Scientist: The target is small ribosomal subunit protein uS17 from Chloroflexota: MDRKKTRRIGKVISDTPEKTIIVGVSWSQKDRLYKKSTRRLTKLVAHDPKEEAKVGDSVVVEFSKPISKTKKWKLVEVIA

The starting antibody Fv, with heavy (HC) and light (LC) chains each numbered sequentially, is: VH: QVQLQESGPGLVKPSQTLSLTCSFSGFSLNEEDMEVGWIRQPSGKGLEWLAYINNEDSKYYNPSLKSRLTISKDTSKNQVSLKITSVTAADTAVYFCARSHKITFDYWGQGTLVTVSS VL: DIQMTQSTSSLSASVGDRVTITCRASQRINGLLAWYQQKPGKAVKLLIYYASALQSGVPSRFSGSGSGTDYTLTISSLQQEDFATYFCQQNAHEPGTFGQGTKLEIK

Predicted starting complex, target first:
Amino acid sequence: MDRKKTRRIGKVISDTPEKTIIVGVSWSQKDRLYKKSTRRLTKLVAHDPKEEAKVGDSVVVEFSKPISKTKKWKLVEVIA
Amino acid sequence: QVQLQESGPGLVKPSQTLSLTCSFSGFSLNEEDMEVGWIRQPSGKGLEWLAYINNEDSKYYNPSLKSRLTISKDTSKNQVSLKITSVTAADTAVYFCARSHKITFDYWGQGTLVTVSS
Amino acid sequence: DIQMTQSTSSLSASVGDRVTITCRASQRINGLLAWYQQKPGKAVKLLIYYASALQSGVPSRFSGSGSGTDYTLTISSLQQEDFATYFCQQNAHEPGTFGQGTKLEIK
């Protein structure tokens, strides 16, 4: 079976670790009982080997199983 | 200038193999994050992704058609080819090739009509 | 696979109108959505990528918006050359699936 790639857009929260960025992905979840949307934030750890992204950048990151033992996301593109 | 152009047989009989070629210019498939893919559109219907091939020769096929599809590239000629075996009338469509740099298909060819008919 | 639904298959409008075309994903795609313009016999043209980014060379009357599962392409003042079929594509999960298209026709 082909390994399908999954992608997310988020904002860089941290670039402090060497060749690594922490990307915040916000999304909304509707509570079916309350009929209200709630904001959620997921943090992704992504590999940025060229250190292209900086805090505040919008980025696209990609996860592709399972060539590496690390389950890290990788930086695809800095949007701006 | 990025350009892509499809070529194909126009008419193919049922059970035969359909062969398509995408010739392109203005970029090389050797470039990082570069992919070329095939998409088709039956008359009056939506678009259906078929296959793509990237700069590292990784190949991806639409699972519903996977057993019938073969994609290949000739980087020295700036060409990507698609073969579809055992065609039926359901394979009648306009066939497009398109370039993807990173994720989105940013340049497409004009399309070539292939009709499967007795 | 993620299903992309364009609930309107055809839409009639006049030059100068503001037109809105919608696209809905069967699950969240987090803004990984592109819009394309298709005219018969011509190459398909990328208009919008990442939900709202305008492709180079595309007129500013085109704009995209949306989040989660619901996305919109807007043409602020329709021009004669904008009569075409428009379709969306999600790129959040492979395979990148397409909507079935919305044909924009002259009224």

Colleague: All structures and binding outcomes here are computed predictions, not experimental measurements.

Scientist: How would binding shift with LC Leu32 to Phe and LC His93 to Asn?

Colleague: It is predicted to weaken sharply. In the starting design, LC Leu32 rests against target Arg7, Arg8 and Ile9, while LC His93 hydrogen-bonds to target Thr6. The mutant has no reliable bound structure, and the pair alone cannot show which mutation is responsible.

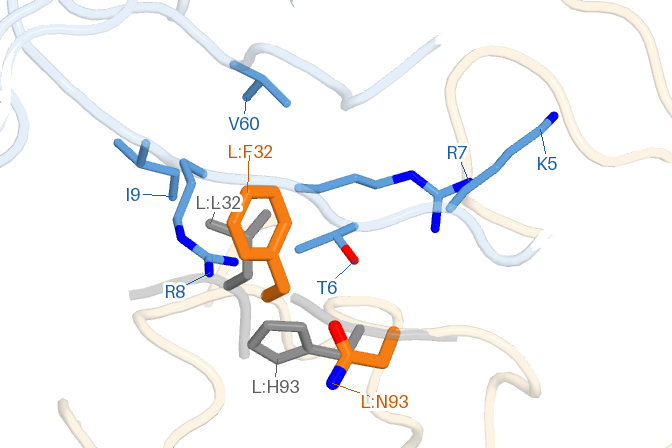
LC Leu32 to Phe and LC His93 to Asn near target Lys5 through Ile9, with old side chains gray, new ones orange and target residues blue. In every panel, a dashed line is a polar contact in that particular model; some don't hold up in repeat predictions, and the text doesn't count them.

Scientist: Is LC Tyr50 to Asn positive, negative or null for affinity?

Colleague: Strongly negative, by prediction. The tyrosine lies against target Ile9, Val60, Glu77 and Ile79 and hydrogen-bonds to Glu77. The mutant's placement is uncertain, but a short amide probably cannot cover that largely hydrophobic patch.

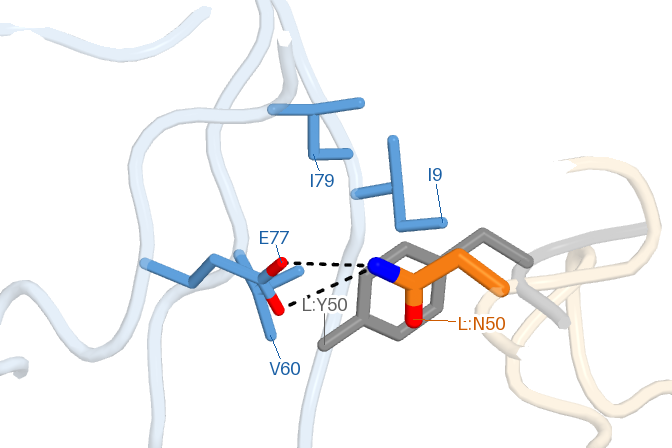
LC Tyr50 to Asn, with target Ile9, Val60, Glu77 and Ile79.

Scientist: Does the HC Ile103 to Asp mutant bind more tightly or more loosely?

Colleague: Far more loosely, as modelled. Isoleucine contacts target Arg7 and Val76. Aspartate might attract the arginine, but no dependable complex emerges, perhaps because the nonpolar contact matters more.

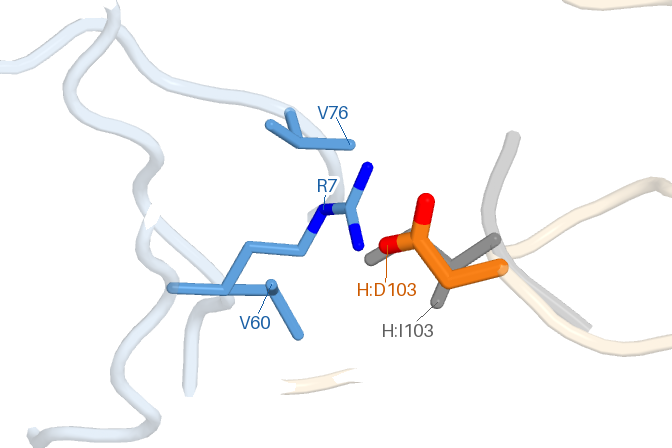
HC Ile103 to Asp, overlaid on the earlier design's pose, with target Arg7, Val60 and Val76.

Scientist: Would LC His93 to Asn alone be preferred over the starting design?

Colleague: Yes, it is predicted to bind better and becomes the current lead. Histidine's hydrogen bond to target Thr6 disappears, and asparagine only grazes target Lys5, Thr6 and Arg8, so the contacts do not explain the gain. The result does implicate LC Phe32 in the first mutant's decline.

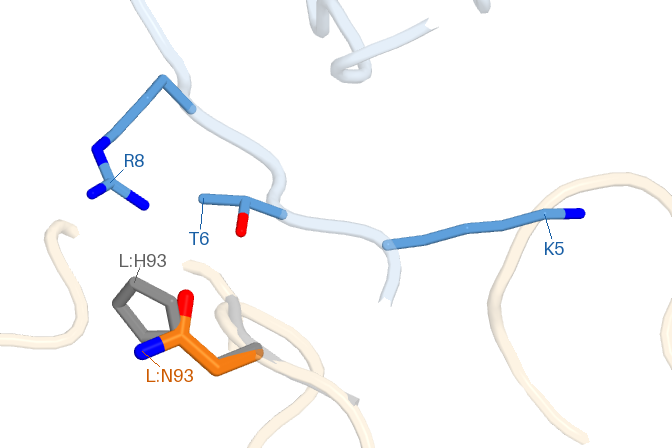
LC His93 to Asn, with target Lys5, Thr6 and Arg8.

Scientist: Do LC Gly31 to Asn and LC Leu32 to Asp make a weaker or stronger partner?

Colleague: Much weaker, the prediction says, with no trustworthy bound arrangement. The glycine only brushes target Ile9, whereas the leucine sits against target Arg7 through Ile9. Burying a charge there could be costly despite the nearby arginines, though neither mutation is isolated.

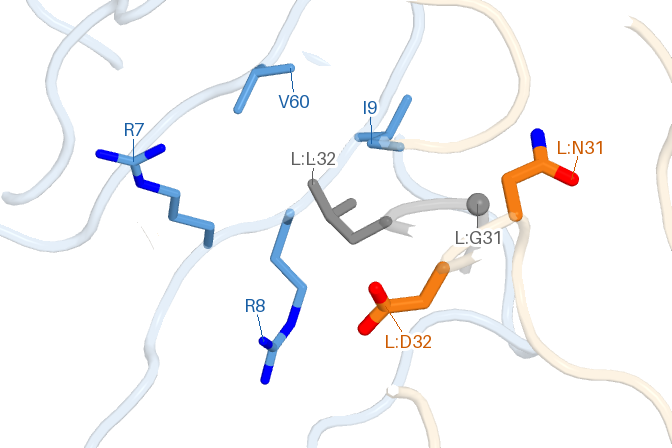
LC Gly31 to Asn and LC Leu32 to Asp, with target Arg7, Arg8, Ile9 and Val60.

Scientist: What happens to binding with HC Ser58 to Gly and HC Ile103 to Met?

Colleague: It is expected to fall steeply, and the mutant cannot be placed reliably. The serine has no steady target contact, so I suspect the loss of isoleucine's fit against target Arg7 and Val76. Glycine could also loosen its own loop.

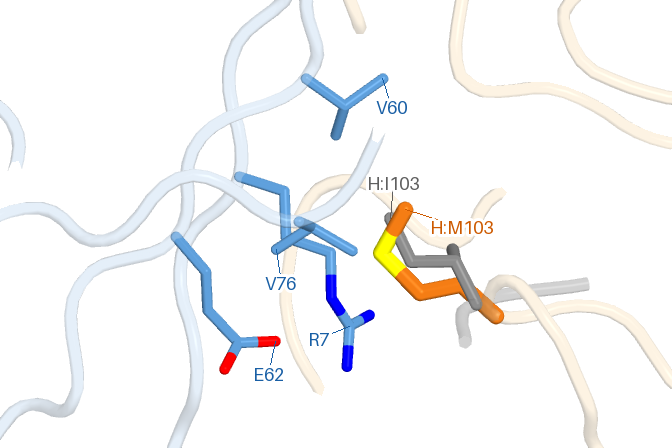
HC Ile103 to Met, with target Arg7, Val60, Glu62 and Val76.

Scientist: How would you rate HC Ile103 to Leu for affinity?

Colleague: Heavily negative in the prediction, with no convincing complex. Leucine matches isoleucine in size and greasiness but branches one carbon farther out. That suggests the surface at target Arg7 and Val76 selects for shape as well as hydrophobicity.

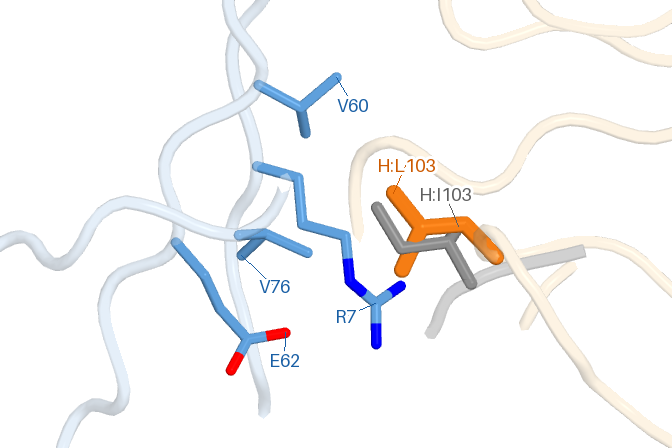
HC Ile103 to Leu, with target Arg7, Val60, Glu62 and Val76.

Scientist: Is binding tighter or looser with LC Ala53 to Asn and LC Ala92 to Tyr?

Colleague: Tighter, as computed, and both join the current lead. LC Tyr92 keeps alanine's backbone hydrogen bond with target Arg7 and adds packing and a hydrogen bond to target Arg8. LC position 53 goes from no steady contact to skimming target Ile79. The tyrosine has more visible interactions, but the gain belongs to the pair.

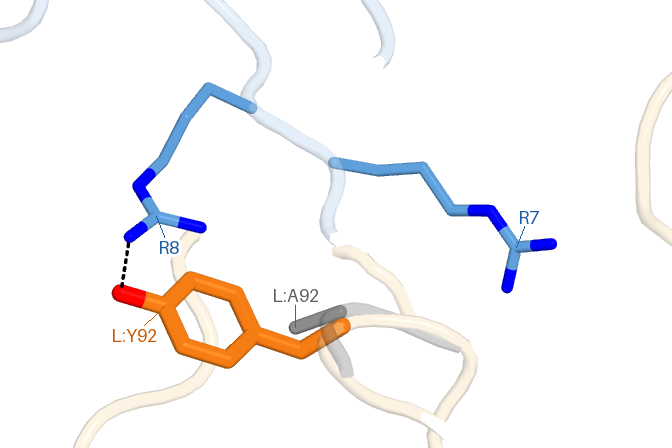
LC Ala92 to Tyr, with target Arg7 and Arg8.

Scientist: Would HC Ile103 to Gly be preferred over the current lead?

Colleague: No, the lead is predicted to bind far better. Glycine gives up the packing against target Val76 and scarcely reaches target Arg7. Neighbouring HC Lys102 gains a hydrogen bond to the target's Val76 backbone, apparently too little to replace the missing side chain.

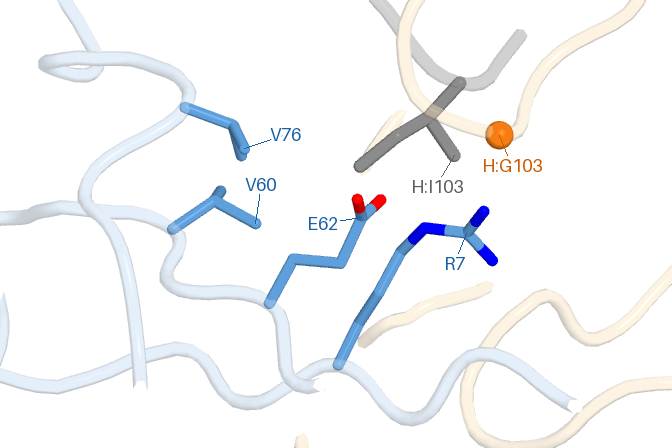
HC Ile103 to Gly, with target Arg7, Val60, Glu62 and Val76.

Scientist: Is the HC Thr104 to Arg mutant a weaker or stronger partner?

Colleague: Stronger, by prediction, and it becomes the current lead. Threonine makes no lasting target contact, whereas the long, positive arginine forms a salt bridge with target Glu77. HC Lys102 also gains a hydrogen bond to the target's Val76 backbone. Both plausibly secure this third HC loop against the target strand.

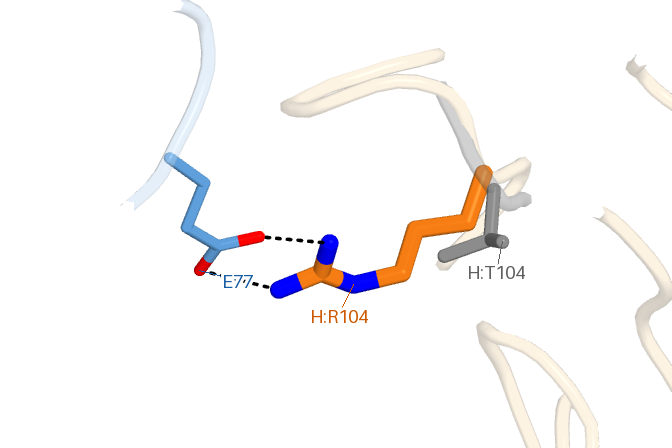
HC Thr104 to Arg, with target Glu77.

Scientist: How would binding respond to HC Ser58 to Gln?

Colleague: It is predicted to stay about level, so the lead keeps serine. Either residue only brushes target Arg3, and the longer side chain seems to find nothing more to hold.

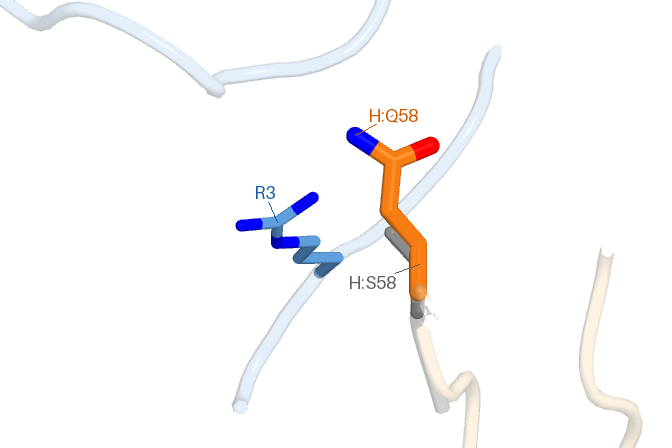
HC Ser58 to Gln, with target Arg3.

Scientist: Rate LC Leu32 to Trp as positive, negative or null.

Colleague: Very negative for predicted affinity. Leucine's contacts with target Arg7, Arg8 and Ile9 give way to an uncertain placement. The large, rigid indole probably fits poorly against this strand.

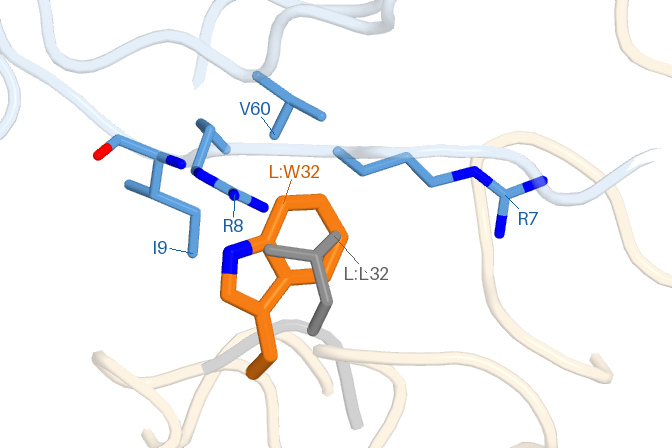
LC Leu32 to Trp, with target Arg7, Arg8, Ile9 and Val60.

Scientist: With LC Asn30 to Asp and LC Leu32 to Tyr, is the hold tighter or looser?

Colleague: Much looser, as modelled, and no credible complex appears. LC Asn30 touches target Ile9 and hydrogen-bonds to its backbone. Aspartate lacks the amide's hydrogen-bond donor, while tyrosine adds bulk where leucine meets the same strand. Either could contribute.

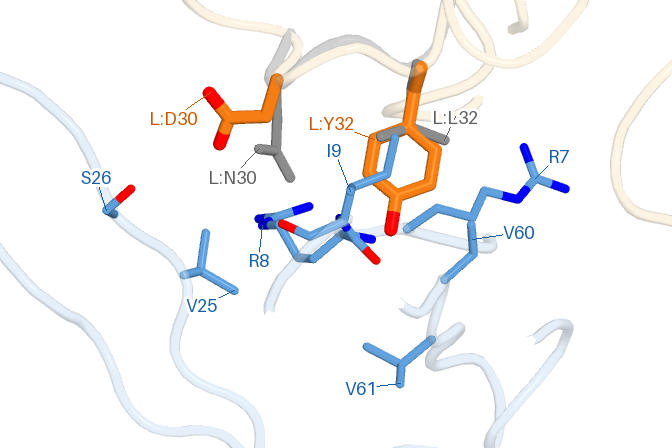
LC Asn30 to Asp and LC Leu32 to Tyr, overlaid on the earlier design's pose, with target Arg7, Arg8, Ile9 and Val60.

Scientist: Would HC Glu32 to Tyr be favored for engaging the target?

Colleague: No, neither version is predicted to bind better, so glutamate stays. Its salt bridge to target Lys50 is lost, and tyrosine just grazes target Lys74. Meanwhile, HC Lys102 trades its hydrogen bond to target Val76 for a salt bridge with target Glu77, which may compensate.

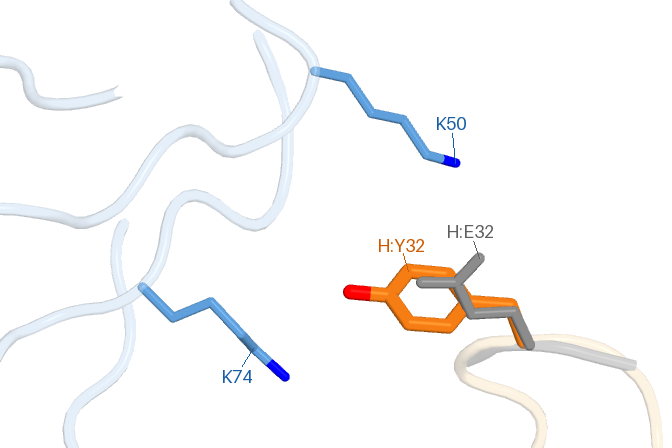
HC Glu32 to Tyr, with target Lys50 and Lys74.

Scientist: Does LC Glu94 to Thr give a weaker or stronger partner?

Colleague: Neither, in the prediction, and the lead is unchanged. Threonine loses the salt bridge to target Arg7 and the contact with target Lys4, but keeps the packing and both hydrogen bonds at target Lys5. HC Tyr60 now meets Lys4, possibly offsetting the loss.

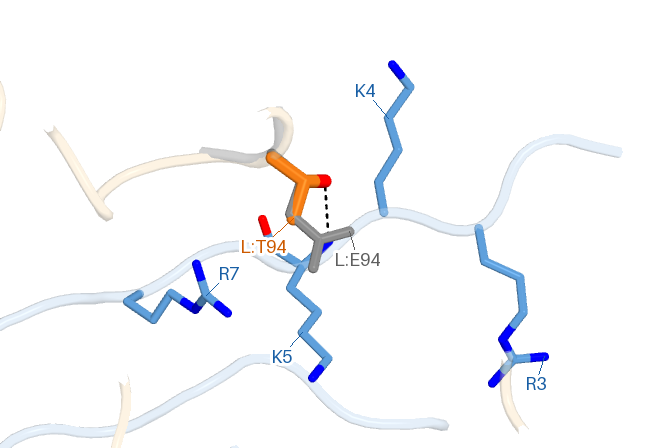
LC Glu94 to Thr, with target Arg3, Lys4, Lys5 and Arg7.

Scientist: How would binding change with LC Leu32 to Phe and LC Tyr92 to Phe?

Colleague: It is expected to weaken greatly. LC Phe32 retains leucine's contacts and adds target Val60. LC Phe92 still leans on target Arg8 but loses the hydrogen bonds to it and to the target's Arg7 backbone. Hydrogen bonds from LC Asn30 to target Ile9 and HC Lys102 to target Val76 also vanish, as does HC Tyr60's contact with target Arg3. Such scattered losses suggest a shifted interface, perhaps from the bulkier LC Phe32, though the missing hydroxyl may matter too.

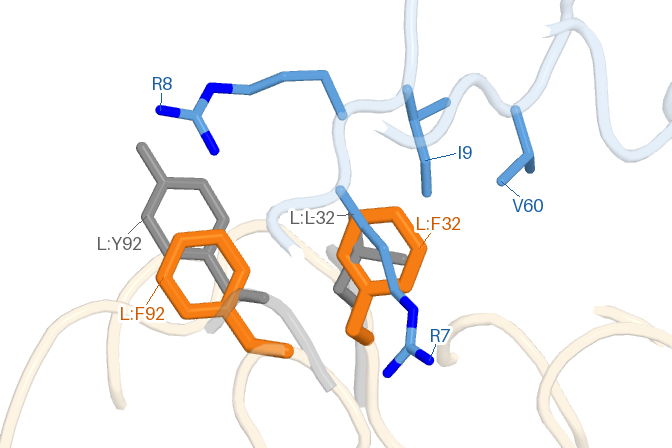
LC Leu32 to Phe and LC Tyr92 to Phe, with target Arg7, Arg8, Ile9 and Val60.

Scientist: How do HC Ile103 to Asp and LC Asn93 to Asp rate together?

Colleague: Negative for predicted affinity, so neither is kept. LC Asp93 preserves asparagine's contact with target Thr6 and adds a salt bridge to target Arg8. HC Asp103 forms one with target Arg7, but loses target Val76 and sits near the like-charged target Glu62. HC Ser58 gains contact with target Arg3, while HC Lys102 loses its hydrogen bond to Val76. Repulsion and lost packing plausibly outweigh the new bridges.

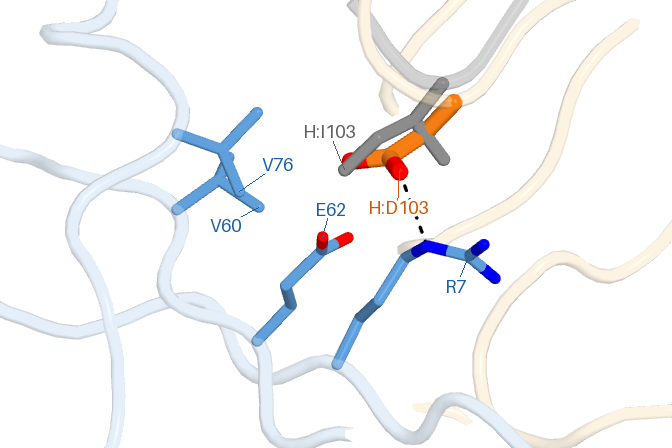
HC Ile103 to Asp, with target Arg7, Val60, Glu62 and Val76.

Scientist: Which design is best overall?

Colleague: The one carrying LC His93 to Asn, LC Ala53 to Asn, LC Ala92 to Tyr and HC Thr104 to Arg. It has a confidently modelled interface and is predicted to bind far better than the start: VH: QVQLQESGPGLVKPSQTLSLTCSFSGFSLNEEDMEVGWIRQPSGKGLEWLAYINNEDSKYYNPSLKSRLTISKDTSKNQVSLKITSVTAADTAVYFCARSHKIRFDYWGQGTLVTVSS VL: DIQMTQSTSSLSASVGDRVTITCRASQRINGLLAWYQQKPGKAVKLLIYYASNLQSGVPSRFSGSGSGTDYTLTISSLQQEDFATYFCQQNYNEPGTFGQGTKLEIK

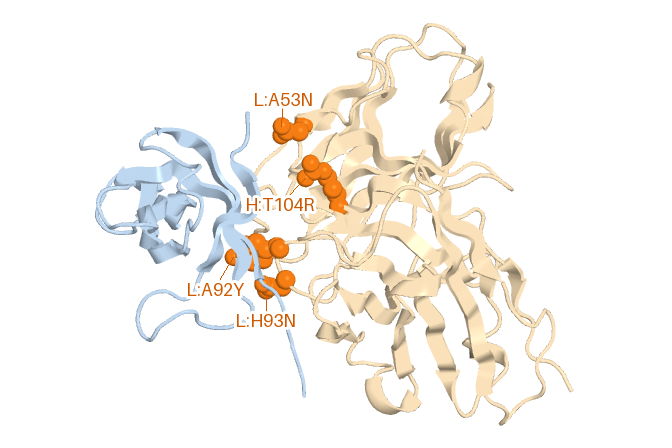
The whole final complex, with the target pale blue, the binder pale orange and side chains that differ from the start as orange spheres.

Scientist: What does this target want from a binder?

Colleague: The predictions favor closely fitted hydrophobic side chains: LC Leu32 against target Arg7 through Ile9, HC Ile103 against target Arg7 and Val76, and aromatic LC Tyr50 over target Ile9, Val60 and Ile79. Around them, LC Asn30, Asn91, Tyr92 and Glu94 hydrogen-bond along the target from Lys5 to Ile9.

They also favor a positive HC Arg104 facing target Glu77, asparagine over histidine at LC position 93, and LC Tyr92 together with LC Asn53. HC positions 32 and 58 and LC position 94 tolerate the replacements tried. They disfavor aromatics at LC position 32, shortening LC Tyr50 to asparagine, and replacing HC Ile103, even with leucine. Although the target strand is rich in arginine, mutants that trade a fitted hydrophobic residue for aspartate are all predicted to bind worse.